A tyrosine on a loop of the target, a glutaredoxin family protein from Chloroflexota, sits among the side chains of a 125-residue nanobody. All structures and binding outcomes here are computed, not measured.

Target: MAQDHLVSGEASLTAMQVFVYSKPDCHLCDELKAELAVLQAEVDFTWVERNILEDPALYERFRYLIPVLEIPNGPLLYPPHDRGQLREALLAAQESGNTR

Starting binder: EVQLVESGGGLVQAGGSLRLFCAASGFTGSIDFAAWLRQAPGKRREWVAYITIDGISNYADSVRDRFTISRDNAKNTVSLQMNSLKPEDTAIYFCAALDLDHYFYYGDPDSYDHWGQGTQVTVSS

Structure prediction before any mutation:
Amino acid sequence: MAQDHLVSGEASLTAMQVFVYSKPDCHLCDELKAELAVLQAEVDFTWVERNILEDPALYERFRYLIPVLEIPNGPLLYPPHDRGQLREALLAAQESGNTR
Amino acid sequence: EVQLVESGGGLVQAGGSLRLFCAASGFTGSIDFAAWLRQAPGKRREWVAYITIDGISNYADSVRDRFTISRDNAKNTVSLQMNSLKPEDTAIYFCAALDLDHYFYYGDPDSYDHWGQGTQVTVSS
């Protein structure tokens, strides 16, 4: 289990916040969250999990595609998720935020 | 009631191209989620590509940038353009579709509700 100070999914006022669209009992969703936890050692971000079962619009949009990663002012990423692609997208979004 | 029929398979030299087609019938509307899977001799069936009714698509890493999935909702067909074919692409290719509203994993063959009978693709070196 990771031993950093950031609790997975908790927002930081100074870090970029991304969103994971998921549901309970979702193996791929667990795998994405594990990959994001590893990437937090390399890129300064936090993430919030949104359960699509709690929002009919999210359910209709993403029911076949979970887990979806939304990077604000960046792309929506759909499965399969590759660590290299995730890292590249997160770094690109972080660089845009840093130049703001 | 729902039928998926693949066509377009065959023998091709390495570096060549093929286009597979999947014709769907018996659906009351357009297919919500369709995929291609393949099974090489002695291997498990593996996911190749998917496409949603909204046109969102994705690919297995082994075929990314070489294969393109597309759909024609007016004809109720899904196709797979396969370029730069390699001997490792040799397999029976299956069209599959999701019809029921349930939890789903694109890489698990048991997640799909409908299957075609498959079309053989053989890539010679």

That tyrosine is the target's Y64. The binder meets it and its neighbours mainly through three loops, CDR1, CDR2 and CDR3. Each step changes the parent, meaning the best design so far.

## Step 1: L100G + Y103F

In the binder's CDR3, L100 has no steady contact and Y103 rests against target K23. The prediction is that L100G + Y103F strengthens binding, so it becomes the parent. F103 still meets K23, while G100 adds a backbone hydrogen bond to target Y64. Either change could be responsible.

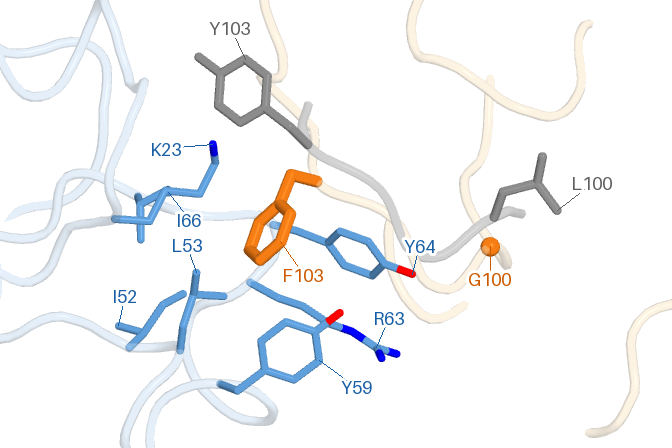
L100G + Y103F near target K23 and Y64, with old side chains gray, new ones orange and target residues blue. The close-ups each come from a single predicted structure, whose polar contacts are dashed; some don't hold up in repeat predictions, and the text doesn't count them.

## Step 2: N58P + D99T + F104E

N58 in CDR2 hydrogen-bonds to the target backbone at Y78 and P79; in CDR3, D99 grazes target Y64 and F104 packs against it. With these changes, the binder is predicted to bind far less strongly. P58 touches only target P80, and E104 trades Y64 for a salt bridge with target K23, apparently a poor exchange.

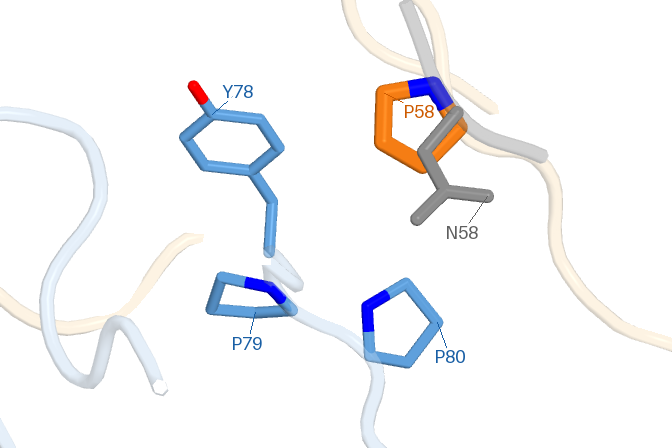
N58P beside target Y78, P79 and P80.

## Step 3: F33I + G100I + G107D

F33 in CDR1 and the G100 backbone both contact target Y64, while G107 has no steady partner. In the model, this trio improves binding, and it is carried forward.

I33 keeps the packing, I100 loses the backbone bond, and D107 hydrogen-bonds to target H27. Elsewhere, binder F103 gains target R63 and I66, D32 swaps its R63 salt bridge for a hydrogen bond to Y64, and D101 loses its bond to target Y59. No single change can claim the gain.

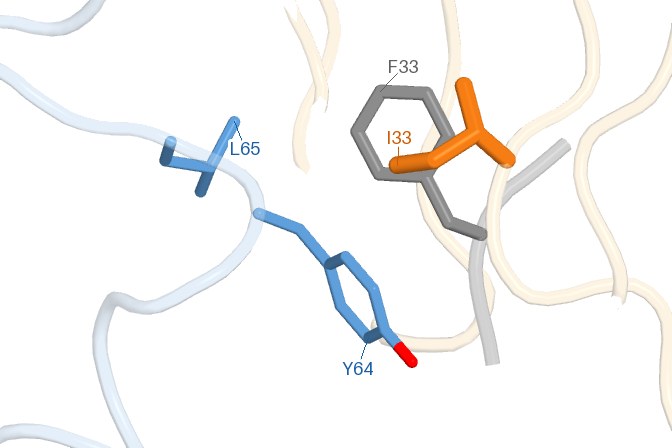
F33I beside target Y64 and L65.

## Step 4: Y50T + T52I

Both CDR2 residues lean on target L65, and Y50 also packs against target P79 and bonds to its backbone. Set against the parent, the variant's predicted binding is far inferior. No reliable pose emerges; threonine may be too short to do the tyrosine's work.

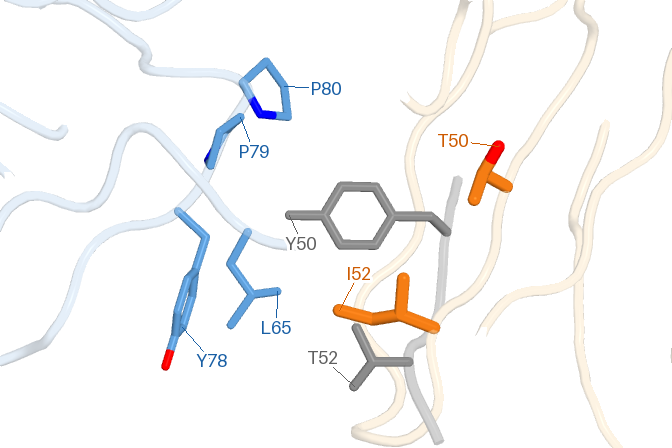
Y50T + T52I near target L65 and P79.

## Step 5: F104H

The binder's F104 lies against target Y64. In the model, F104H looks like a large step backward. The binder cannot be placed with confidence, which suggests that a smaller, more polar ring is a poor substitute here.

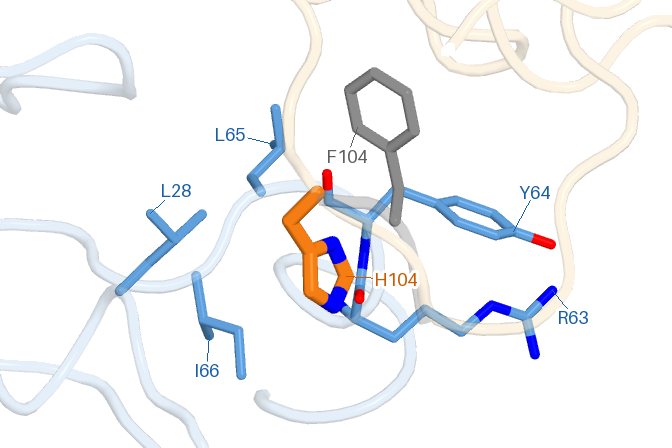
F104H near target Y64, L65 and I66.

## Step 6: N58L + F103D + Y106I

Binder N58 bonds to the target backbone, F103 lies across target K23, Y59, R63 and I66, and Y106 covers target L28, P79 and P80. Predicted binding is sharply reduced, with no trustworthy pose. Removing an amide and two rings probably sacrifices both hydrogen bonding and packing.

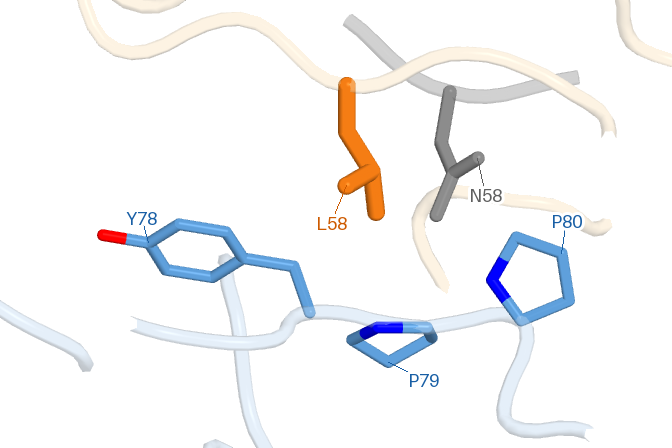
N58L beside target Y78, P79 and P80.

## Step 7: H102D + F103Y + D107G

In CDR3, H102 brushes target Y64, F103 fills its broad patch, and D107 bonds to target H27. The expectation is that these changes weaken binding greatly. D102 gains a hydrogen bond to target Y59, but Y103 keeps only K23, and binder positions 105 and 107 both lose H27. Those losses plausibly outweigh the new bond.

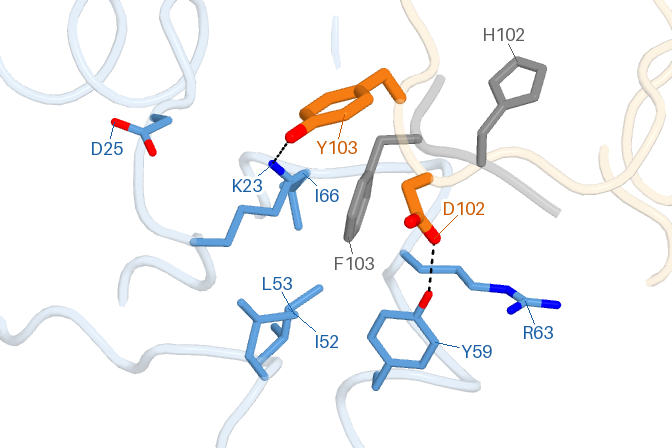
H102D + F103Y near target K23, Y59 and R63.

## Step 8: D32M + N58Y

D32 in CDR1 packs against and hydrogen-bonds to target Y64, while N58 holds the target backbone at Y78 and P79. Carrying both changes, the modelled binder binds far more weakly and finds no dependable pose. Larger side chains may not fit where short polar ones made hydrogen bonds.

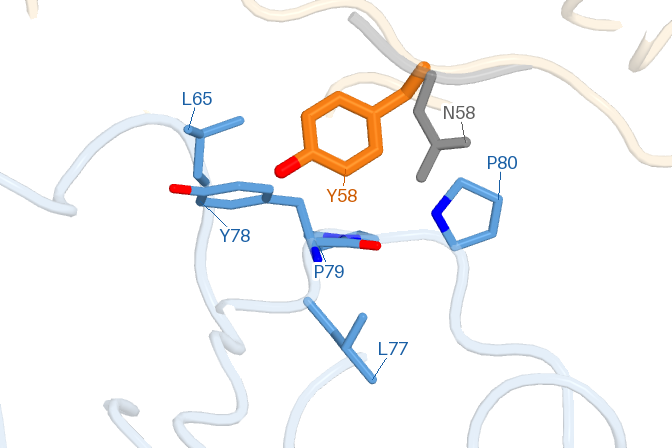
N58Y laid onto the parent's pose, near target Y78, P79 and P80.

## Step 9: L98D + Y105K

In CDR3, L98 touches target Y64, and Y105 bonds to target K23 while resting on H27 and L28. The model leaves this variant much worse at binding. Neither new residue holds a contact, although binder I100 now reaches Y64. Charged groups seem poor replacements for these packing surfaces.

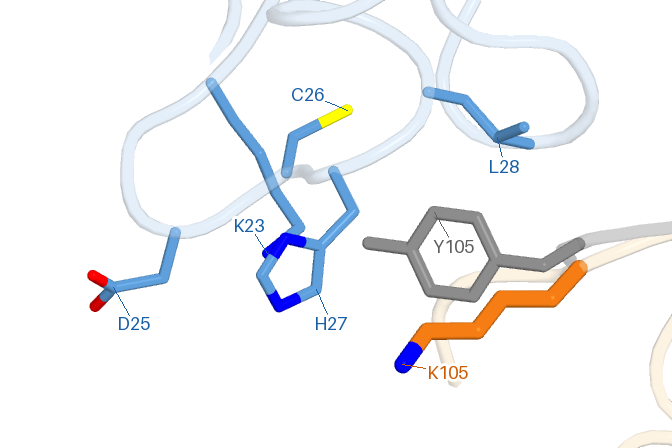
Y105K near target K23, H27 and L28.

## Step 10: Y50F

This removes only the hydroxyl from binder Y50, which contacts target L65 and hydrogen-bonds to the P79 backbone. Computed binding falls far below the parent's, with no convincing pose. Since the ring remains, the missing hydrogen bond is the likely cause.

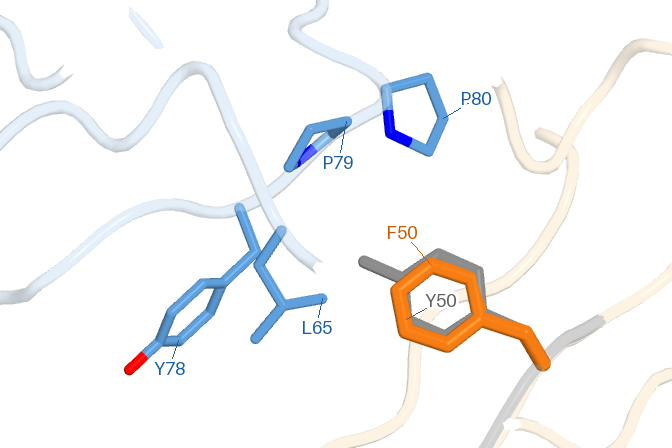
Y50F laid onto the parent's pose, near target L65 and P79.

## Step 11: F103L + Y106V + D107H

Binder F103 spans target K23, Y59, R63 and I66, Y106 meets L28, P79 and P80, and D107 bonds to H27. The prediction looks like a major setback. L103 loses I66, V106 shifts to Y64, H107 moves to P80, and binder Y105 lets go of K23 and H27. Smaller side chains may seat the loop differently.

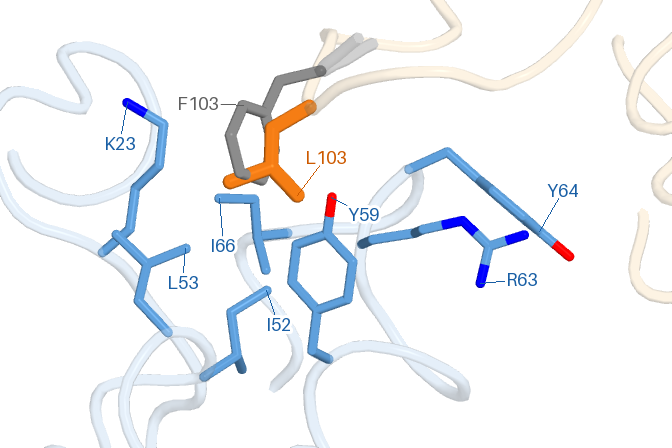
F103L among target K23, Y59, R63 and I66.

## Step 12: D101M + Y105H + Y106W

Binder D101 forms a salt bridge with target R63, while Y105 and Y106 share target L28, among other partners. Modelled binding drops steeply. M101 exchanges the salt bridge for a backbone bond to target Y64, H105 keeps only L28, W106 loses L28, and binder T52 leaves target L65. The cost may be spread across these losses.

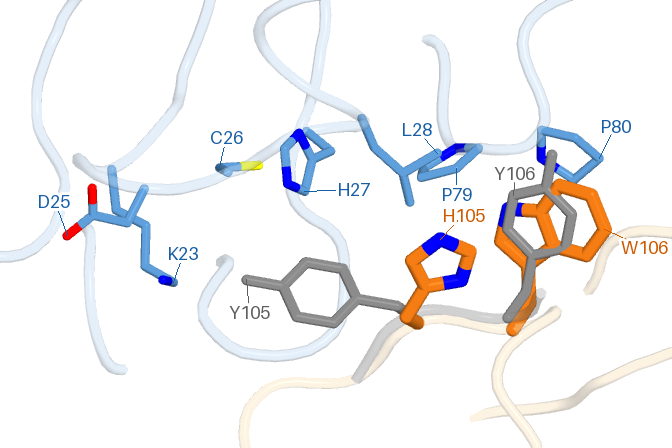
Y105H + Y106W near target L28, P79 and P80.

## Step 13: F104D

Aspartate replaces the binder ring that sits against target Y64. F104D is expected to weaken binding severely, and no clear pose is found. A short, charged side chain presumably cannot supply the nonpolar surface of phenylalanine.

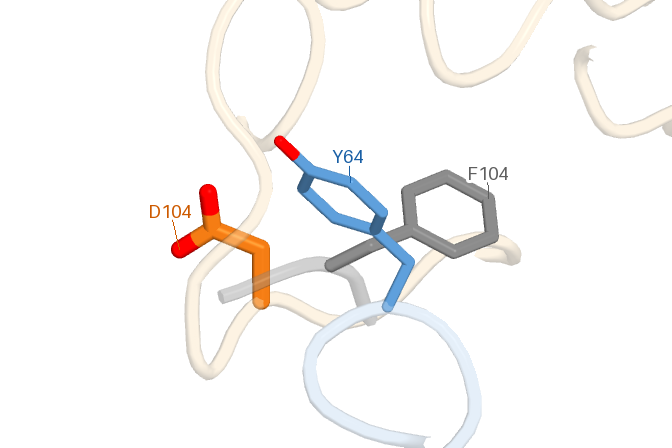
F104D laid onto the parent's pose, beside target Y64.

## Step 14: I100G

I100 in CDR3 makes no lasting contact with the target. With glycine there, the binder is predicted to bind more strongly and becomes the parent. The backbone hydrogen bond to target Y64 returns. Neither leucine nor isoleucine makes it, so glycine's flexibility or small size probably lets the backbone approach.

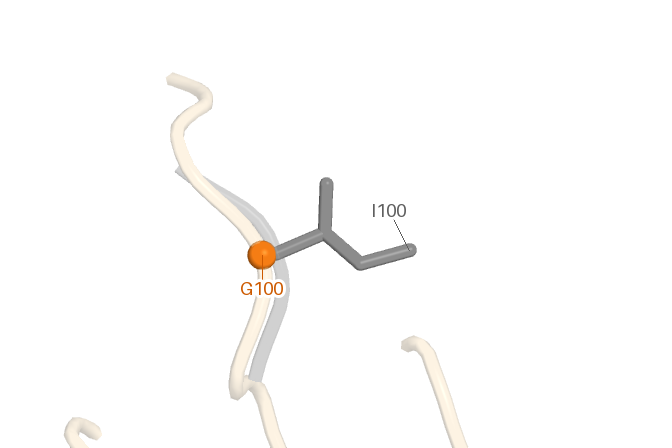
I100G, with no target residue close enough to be drawn.

## Step 15: F104H

Binder F104 still packs against target Y64, now with G100 in the loop. In this model, F104H leaves binding far worse. H104 only skims Y64, and a new contact between binder F103 and target I52 apparently cannot compensate.

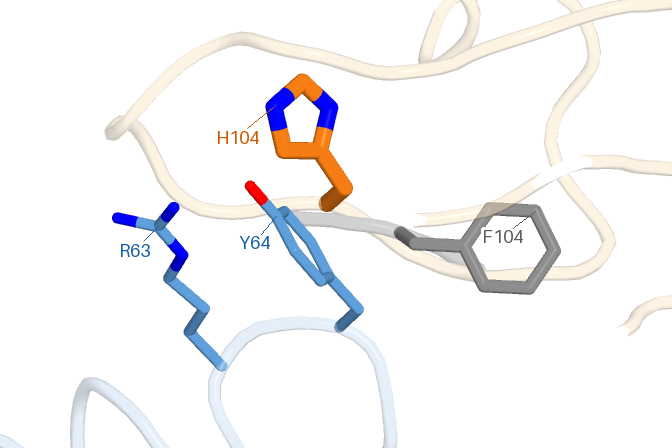
F104H beside target R63 and Y64.

## Step 16: L98A + D107G

Binder L98 rests on target Y64, and D107 now just grazes target L28. Compared with the parent, predicted binding is much poorer. A98 still touches Y64, G107 has no steady contact, and binder Y106 loses L28, while D32 and D101 regain polar links to target R63 and Y59. These contacts do not readily explain so large a drop.

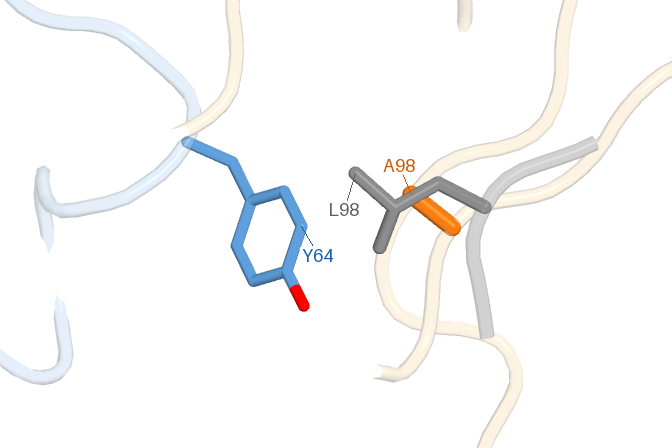
L98A beside target Y64.

## Step 17: I56W + Y105L

I56 in CDR2 lies against target L65 and Y78, and Y105 against target C26 and L28. As modelled, this pair looks like a big loss. W56 keeps only Y78, L105 trades C26 for H27, and binder N58 loses its bond to Y78. The bulky tryptophan may disturb CDR2, though its effect is not isolated.

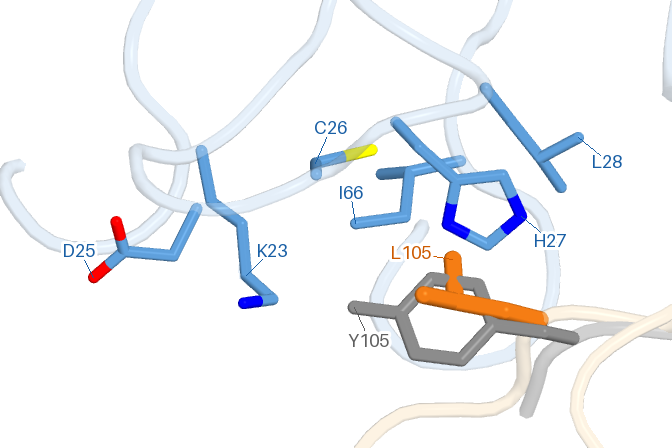
Y105L near target C26, H27 and L28.

## Step 18: Y50K + N58V

Binder Y50 and N58 both hydrogen-bond to the target backbone around P79. Predicted binding is greatly reduced. Both replacements make only glancing contact, and the backbone bonds are gone, which likely loosens CDR2's hold.

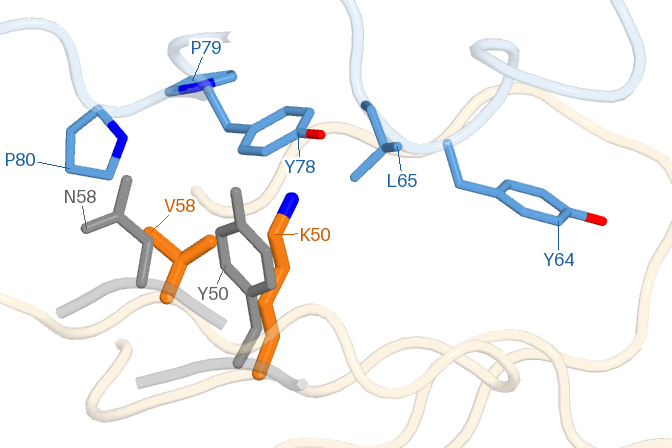
Y50K + N58V near target Y78, P79 and P80.

## Step 19: Y106P

Binder Y106 bridges target L28, P79 and P80. The prediction is that Y106P weakens binding drastically, leaving no credible pose. Proline removes the aromatic ring and constrains the backbone, and either could be the cause.

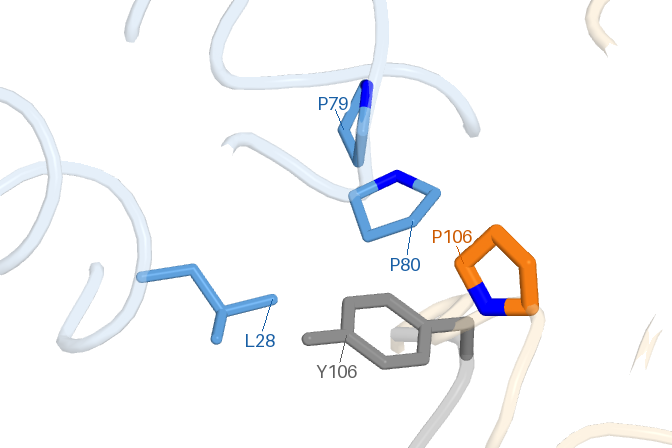
Y106P near target L28, P79 and P80.

## What this target wants

The best design comes from step 14. It carries F33I + L100G + Y103F + G107D, has a confidently modelled interface, and is predicted to bind far better than the start.

Final binder: EVQLVESGGGLVQAGGSLRLFCAASGFTGSIDIAAWLRQAPGKRREWVAYITIDGISNYADSVRDRFTISRDNAKNTVSLQMNSLKPEDTAIYFCAALDGDHFFYYDDPDSYDHWGQGTQVTVSS

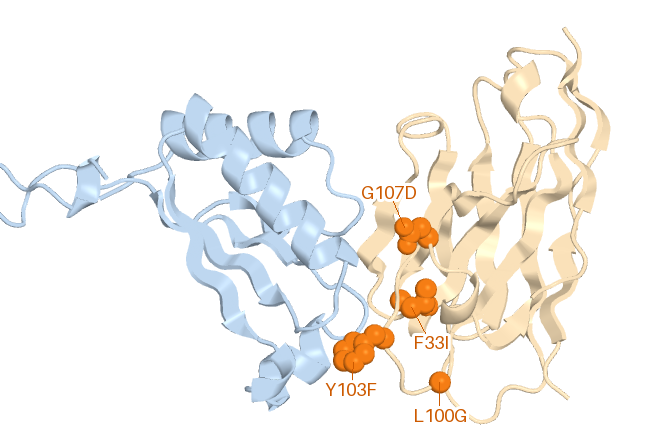
The final complex, with the target pale blue, the binder pale orange and side chains that differ from the start as orange spheres.

The predictions favor surrounding target Y64 with nonpolar binder side chains: I33, L98 and, with the clearest evidence, F104. Glycine at 100 allows a backbone hydrogen bond to the same tyrosine, and D32 adds a polar contact.

Along the target backbone at Y78 and P79, they favor hydrogen-bonding side chains: the binder's Y50, hydroxyl included, and probably N58, which is only changed alongside other residues. In CDR3, they favor aromatic rings at 103, 105 and 106, covering the target around Y59, L28 and P80. The best design also keeps I56 against target L65, D101 paired with target R63, and D107, though none is tested alone.

The predictions argue against polar or charged replacements for F104, removing the Y50 hydroxyl, and proline at 106. Combined changes that shrink the CDR3 rings or replace L98 also fare badly, even when new contacts appear elsewhere.